# A nanobody against the acyl carrier protein AcpK

The target was the polyketide biosynthesis acyl carrier protein AcpK, from Actinomycetes.

Target sequence: MTAPRPPRGGRAEVERAILAAVAEIVPGVARADITADKHLRDLGADSVDRVEIILSVLDRLGVREPLASFSDLPNIGALTEFLYERMGK

Starting nanobody, numbered sequentially along the chain: QVQLQESGGGLVQAGGSLRLSCAVSGITVSIYNMYWYRQAPGKQRELVAIILDNGEPHYADSAKGRFTISRDNTKNTVYLQMDNLKPEDTAVYYCNAKDSNGSYWGQGTQVTVSS

Backbone model:
């Protein structure tokens, strides 16, 4: 049986994990405001919230990566691509 | 049979200090990220501090400069030193660890800061 077009599970899975973590950890953020061009601080996450978000996403995706690897990522889009590359390997 | 037992809470005047302890058995604190949360009546539980497995601490903005998270690996214990306490710090404080199986929580210790 020929499968339809491949699902976008890898990147979409990362995006869903980020959305879920932000919604849980930073209350009051509208889902529509969680966009690739935003840094997590732009959503109201203080530094401990951002650490908690990253740790939650890493755990959900089964990705092992030092926290320092995330310090220079400029926005959620970069975060998504960085994590997706780690899942695909 | 992971157990986390908080202690050190109590009643203190504003400006005072308390040191909370979290005695841990069943897991080794030095290989886990360890968390302190607090919950005031009628409010959502909020994260106060993290100590990572490598020893690096992180703090909520409300805690920076007043609270210090630390651990003693020989006693398998995590601490939260709380200085310059304010009435808005009044809450039940919980110690927490997480792994792939979920979360481990203590019973909590009450901190009450009177004006």
């Amino acid at each position: 049986m020929t499968a339809p077009r491949p699902p976008r599970g890898g990147r979409a899975e990362v995006e869903r994990a980020i959305l879920a973590a932000v919604a849980e950890i930073v209350p009051g953020v509208a889902r529509a405001d969680i966009t690739a061009d935003k840094h997590l601080r732009d959503l109201g996450a203080d530094s401990v919230d951002r650490v908690e978000i990253i740790l939650s996403v890493l755990d959900r995706l089964g990705v092992r990566e030092p926290l320092a690897s995330f310090s220079d990522l400029p926005n959620i889009g970069a975060l998504t691509e960085f994590l997706y590359e780690r899942m695909g390997k | 049979q992971v157990q986390l037992q908080e202690s050190g809470g109590g009643l203190v005047q504003a400006g005072g200090s308390l040191r909370l302890s979290c005695a841990v058995s069943g897991i080794t604190v030095s290989i886990y990220n360890m968390y302190w949360y607090r919950q005031a009546p009628g409010k959502q539980r909020e994260l106060v501090a993290i100590i990572l497995d490598n020893g690096e601490p992180h703090y909520a903005d409300s805690a920076k400069g007043r609270f210090t998270i630390s651990r003693d690996n020989t006693k398998n214990t995590v601490y939260l030193q709380m200085d310059n306490l304010k009435p808005e710090d009044t809450a039940v404080y919980y110690c927490n660890a997480k792994d792939s199986n979920g979360s481990y929580w203590g019973q909590g210790t009450q901190v009450t800061v009177s004006s």

All structures and binding effects described here were computed; none were measured.

## CDR2 and the neighbouring position 35

Carrying I50M, the complex was predicted to be far less stable than with the starting design, which remained the current lead. The binder's I50, in CDR2, had rested against V48 and V51 on a target helix, whereas the methionine variant could not be placed reliably. Methionine is also hydrophobic, so the trouble probably lay in its longer, unbranched shape.

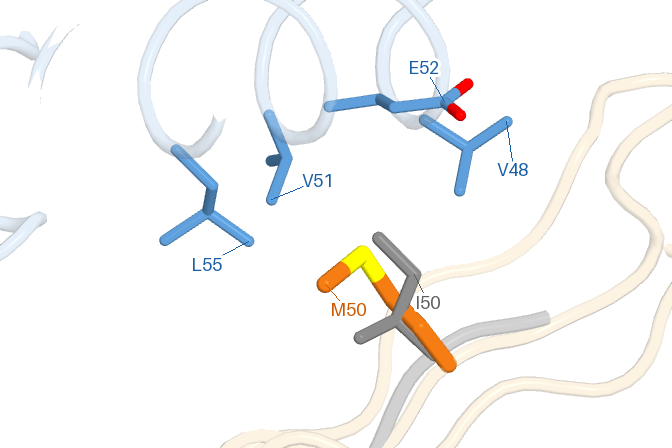
I50M overlaid on the earlier pose near target V48, V51, E52 and L55, with the old side chain gray, the new one orange and target residues blue. The close-ups each come from a single predicted structure, whose polar contacts are dashed; a bond that most other predictions lack is treated as absent in the text.

It seemed from the prediction that Y35F, placed in the current lead, was inconsequential for binding, and it was not kept. Without its hydroxyl, this CDR1 ring went from grazing target L55 to packing against it. Meanwhile the binder's D61 lost a backbone hydrogen bond to target D46, which may have cancelled the gain.

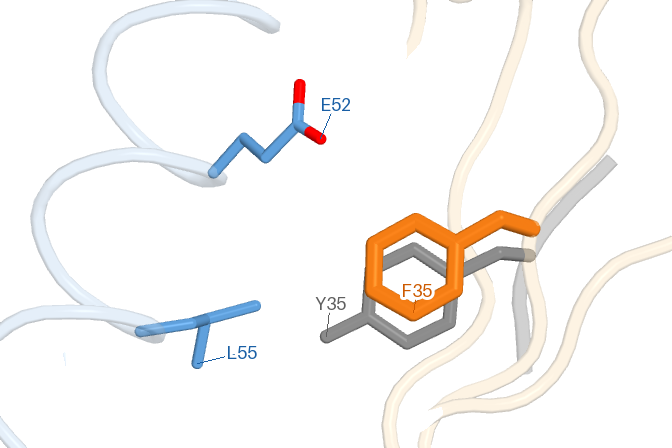
Y35F beside target E52 and L55.

The binder was next changed by Y35N/D53Y/Y59I, and what followed was a large predicted impairment. Binder Y35 had only brushed target L55, Y59 had brushed target S47 and V48, and D53 had no lasting partner. The variant yielded no trustworthy complex, and those light contacts did not reveal which mutation was responsible.

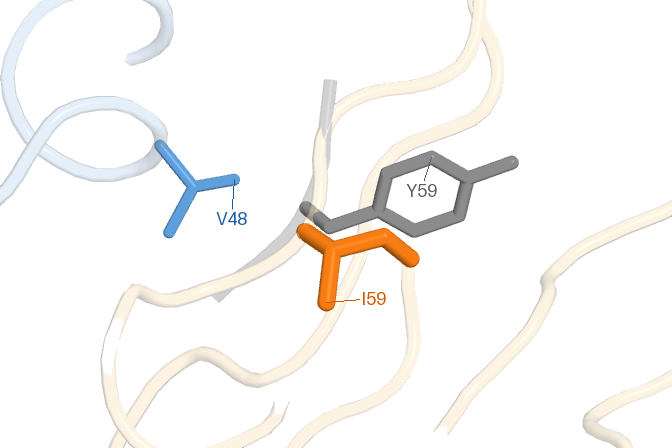
Y59I beside target V48.

The Y59D variant was built from the current lead and was predicted to be the weaker binder. Aspartate kept this CDR2 position's faint contact with target S47 and V48, but the binder's framework K64 lost its hydrogen bond to target S47. An added negative charge may have been unwelcome near a stretch of target that includes D46 and D49.

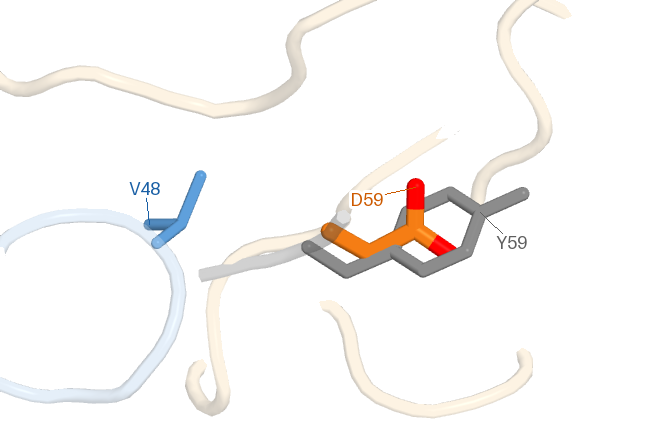
Y59D beside target V48.

The I50F/L52R/Y59R change seemed to hurt badly in the prediction. It put a bulky ring where binder I50 had met target V48 and V51, a charge where binder L52 had met target L67, and another charge at the edge of the interface. No dependable binding mode emerged. Crowding and lost hydrophobic contact were both plausible causes, but this step could not separate them.

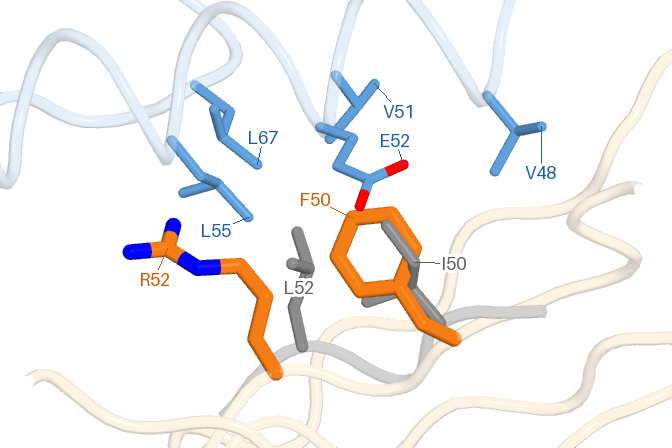
I50F/L52R with target V48, V51, E52, L55 and L67.

The binder bearing L52F/D53S/Y59A underperformed the current lead by a wide computed margin. Of these CDR2 residues, only L52 had been firmly engaged, against target L67, while Y59 had skimmed target S47 and V48. The variant's placement was uncertain even with I50 intact, so preserving that isoleucine was apparently not enough.

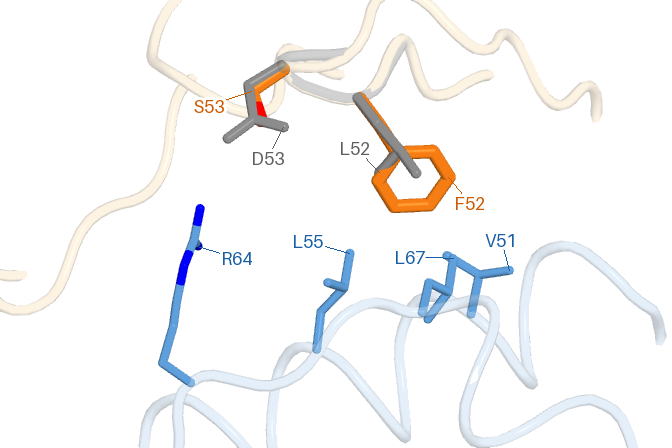
L52F/D53S overlaid on the earlier pose, with target V51, L55, R64 and L67.

With Y35L/I50N/S100R, the modelled complex appeared far less stable than the current lead's. Polar asparagine replaced the isoleucine facing target V48 and V51, leucine replaced the ring near target L55, and arginine entered a CDR3 position that had no regular contact. An amide is generally a poor partner for valines, but with no credible structure and the mutations made together, that remained only a suspicion.

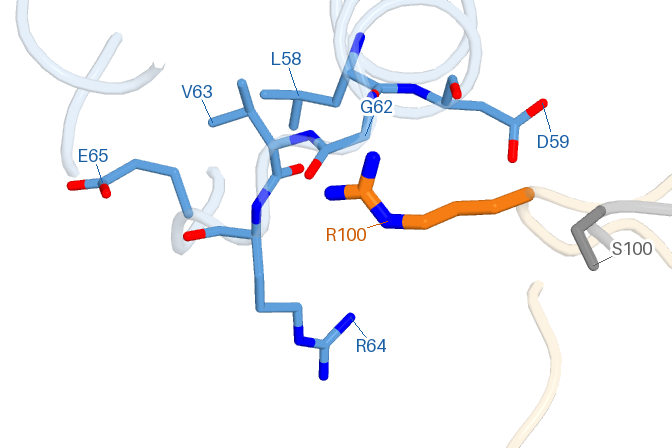
S100R overlaid on the earlier pose, with target L58, D59 and G62 through E65.

Placed alone in the current lead, Y35N seemed inconsequential for predicted binding and was set aside. The light touch on target L55 vanished, and the hydrogen bond to target S47 passed from binder K64 to binder H58. The ring was therefore dispensable here, and Y35N by itself did not account for the result with Y35N/D53Y/Y59I.

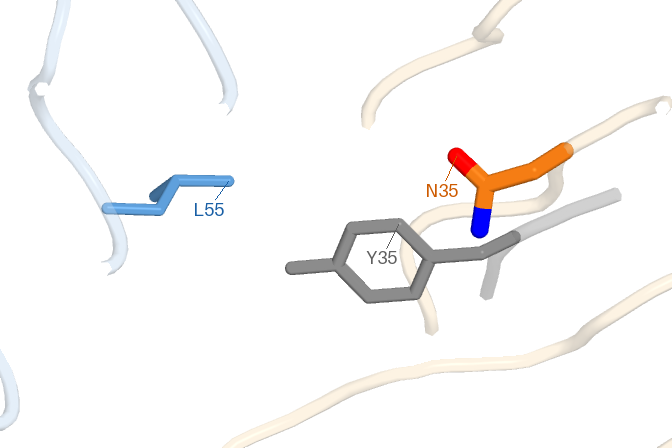
Y35N beside target L55.

Changing the binder by Y59M enhanced predicted binding, and this variant became the current lead. Methionine skimmed target S47 and V48 just as tyrosine had, so the contacts did not explain the gain. A flexible, nonpolar side chain may simply have suited the edge of target V48 better than either tyrosine or aspartate.

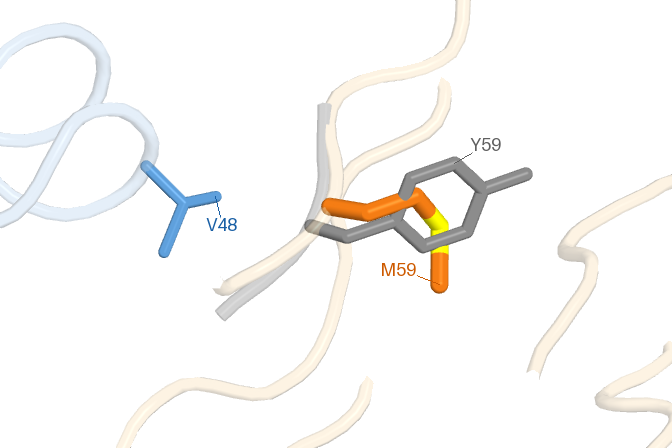
Y59M beside target V48.

## The hydrophobic centre and the loops around it

The D99E variant, built from the current lead with M59 in place, was predicted to be neither stronger nor weaker and was not adopted. The binder's CDR3 aspartate had made no persistent contact, and the longer glutamate just reached target D59. A glancing encounter between acids would be expected to offer little.

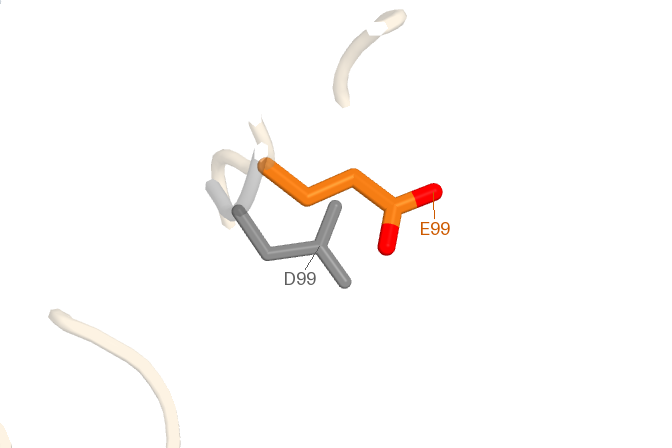
D99E, with no target residue close enough to be drawn.

The I50V change seemed to hurt predicted binding severely. Where isoleucine had packed against target V48 and V51, valine only grazed target V51 and L55. Binder Y35 settled more closely onto L55, without making up the loss. Since both the shorter valine and the longer methionine fared badly, this patch appeared to need a close match in shape as well as hydrophobicity.

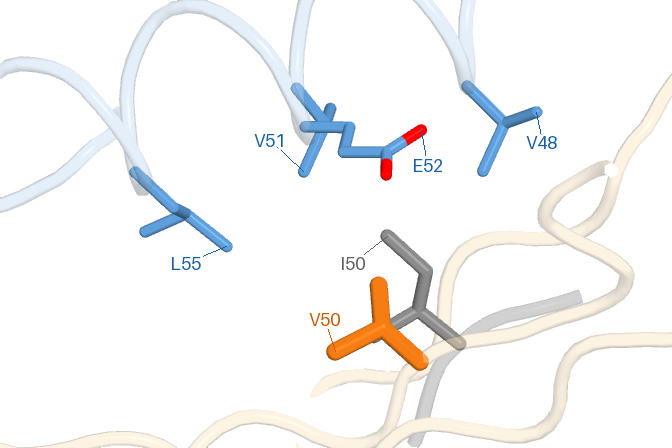
I50V with target V48, V51, E52 and L55.

The binder bearing V29I outperformed the current lead in the prediction and replaced it, now carrying V29I/Y59M. Neither valine nor isoleucine at this CDR1 position made sustained contact with the target, so the interface offered no direct explanation. The extra carbon might have improved packing within the loop itself.

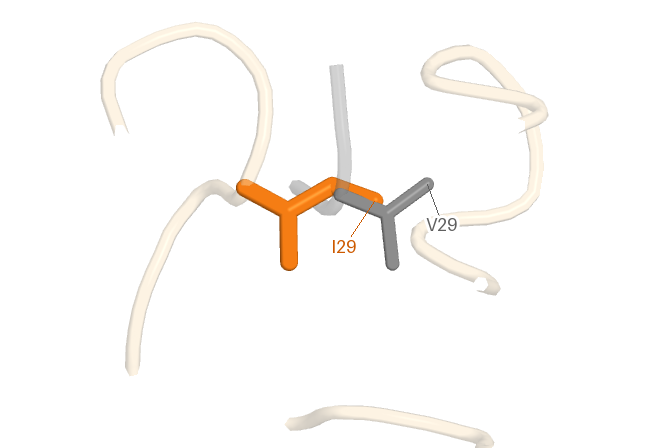
V29I, with no target residue near enough to show.

Carrying Y35I/I50H/L52M, the complex was predicted to be much less stable. In the current lead, binder I50 lay against target V48, V51, E52 and L55, binder L52 covered target L55 and L67, and binder Y35 lightly touched target E52 and L55. Replacing them all left no well-defined complex. A polar ring at position 50 was a reasonable suspect given the earlier steps, although its effect was not isolated.

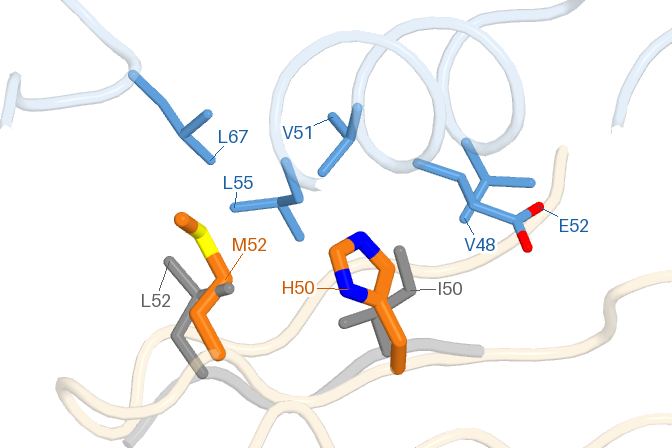
I50H/L52M overlaid on the earlier pose, with target V48, V51, E52, L55 and L67.

## CDR1 along the target helix

On its own in the current lead, Y35L seemed strongly unfavorable to predicted binding. Leucine gave up the tyrosine's faint contacts with target E52 and L55. Binder I50 also lost its packing on those residues, and framework Q44 came away from target P27. Binder H58 gained a hydrogen bond to target S47 and contact with V48, but that did not compensate. Because asparagine had been tolerated here in the starting design, loss of the ring was an incomplete explanation, and the wider loosening may have mattered more.

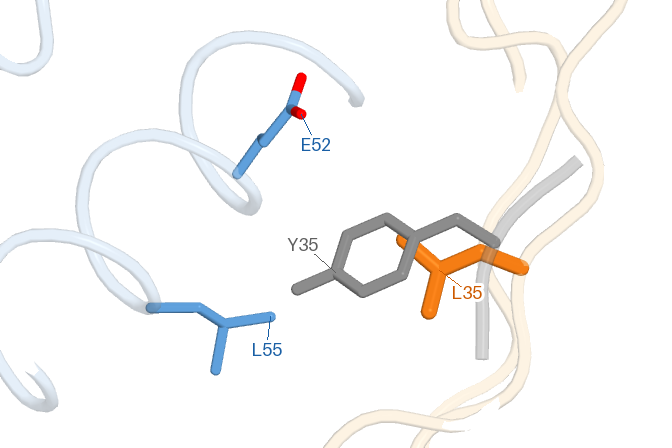
Y35L beside target E52 and L55.

The binder was then changed by N33R/Y35L/D99E. Predicted binding was enhanced, and these mutations joined V29I/Y59M in the current lead. Binder N33 had merely brushed target L55, whereas R33 lay against it and formed salt bridges with target E52 and D59. Arginine suits such a surface, with an aliphatic stem for the leucine and a positive tip for the acids on neighbouring helical turns.

Binder L35 now packed against target E52, binder E99 just reached target D59, and K98 in CDR3 gained a salt bridge with target E24. In exchange, framework Y37 lost its hydrogen bond to target E52, and binder I50 and L52 no longer pressed on target L55. As Y35L alone had been harmful and D99E neutral, N33R was the likeliest contributor, but it was never made alone and the gain belonged to the combination.

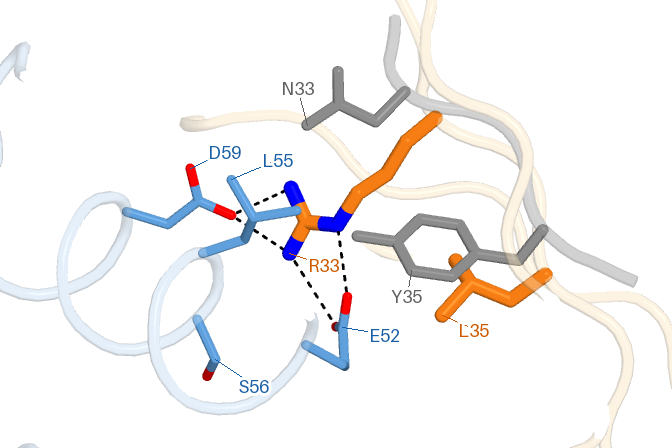
N33R/Y35L with target E52, L55, S56 and D59.

The R33Y variant, built from this lead, was predicted to be much the weaker binder and was dropped. Tyrosine packed against target L55 and L67 but could not form the salt bridges with target E52 and D59. The nanobody shifted: its L35 and I50 lost their packing on target E52, its Q44 left target P27, and its H58 engaged target S47. This suggested that hydrophobic contact at position 33 was no substitute for the positive charge.

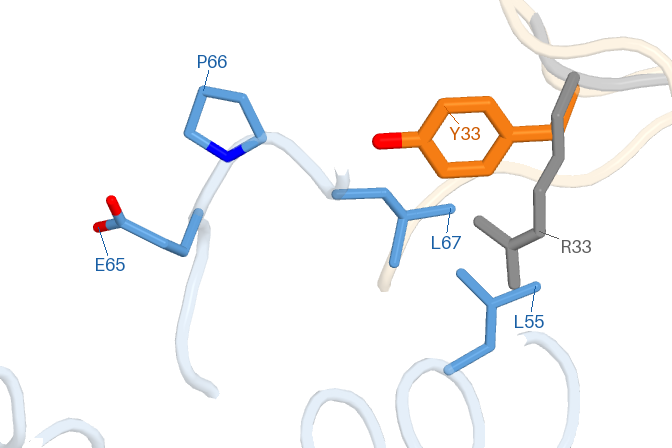
R33Y, with the earlier binder overlaid on the new pose, near target L55, E65, P66 and L67.

## The outskirts of CDR2 and CDR3

The N54D change seemed to do essentially nothing to predicted binding, and the current lead stood. Neither side chain at this CDR2 position held any steady contact with the target. The new charge was presumably too far from the target's acids to matter.

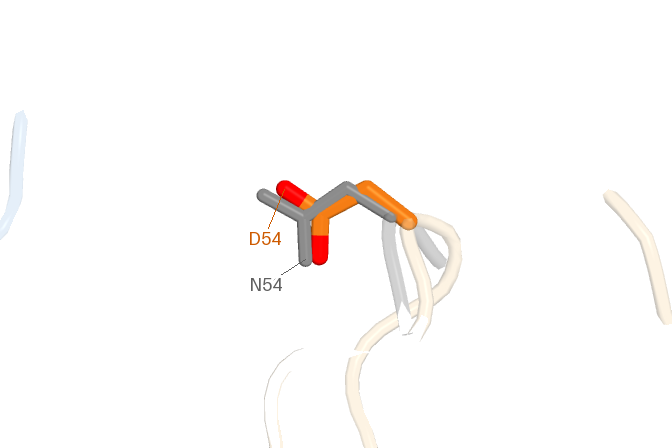
N54D, with no target residue close enough to appear.

The binder bearing S100N performed like the current lead in the prediction and was not retained. Serine and asparagine at this CDR3 position both made only glancing contact with target D59. Exchanging one small, neutral, polar group for another apparently left the interface as it was.

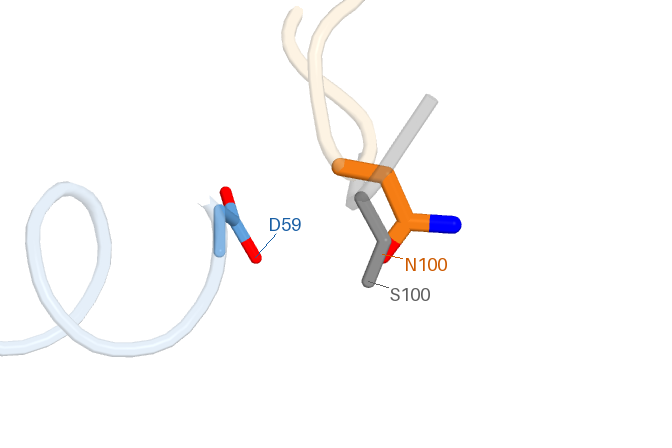
S100N beside target D59.

## The interface as a whole

The best design carried V29I/N33R/Y35L/Y59M/D99E. It was predicted to bind far better than the starting nanobody, and its interface was modelled with confidence.

Final sequence: QVQLQESGGGLVQAGGSLRLSCAVSGITISIYRMLWYRQAPGKQRELVAIILDNGEPHMADSAKGRFTISRDNTKNTVYLQMDNLKPEDTAVYYCNAKESNGSYWGQGTQVTVSS

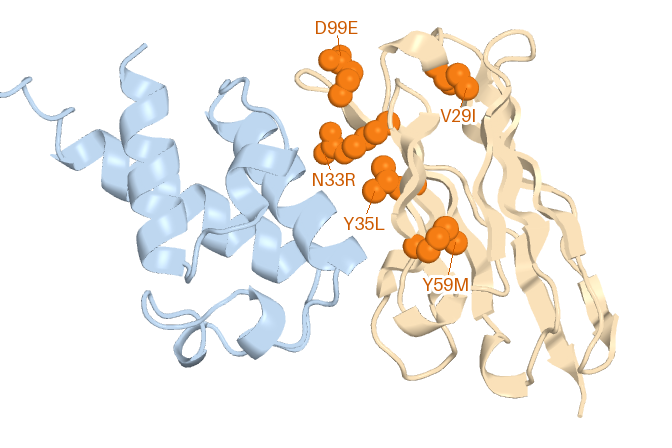
The whole final complex, with the target pale blue, the binder pale orange and the side chains that differ from the start as orange spheres.

The predictions favored a closely fitted hydrophobic centre against the target helix. Binder I50 covered target V48, V51 and E52, flanked by binder L47 on V48 and E52 and binder H58 on V51. Isoleucine was the side chain to keep at position 50, since every variant that replaced it fared far worse, even with valine or methionine alone.

Around that centre, they favored positive side chains facing the target's acids: binder R33 for target E52 and D59, with its stem on L55, and binder K98 for target E24 and E52. The framework completed the interface, with Q44 against target P27, D61 in a backbone hydrogen bond with target D46 despite their like charges, and K64 hydrogen bonded to target S47. Binder H58, K98 and the framework positions were never mutated, so their preferences remained untested.

The predictions also preferred methionine at binder position 59 and isoleucine at 29, for reasons the contacts left open, and accepted leucine at 35 only alongside R33 and E99. Single conservative mutations at 54, 99 and 100 made little difference. What they disfavored was reshaping position 50, trading R33 for tyrosine, putting aspartate at 59, and each of the combinations that altered several CDR2 residues at once.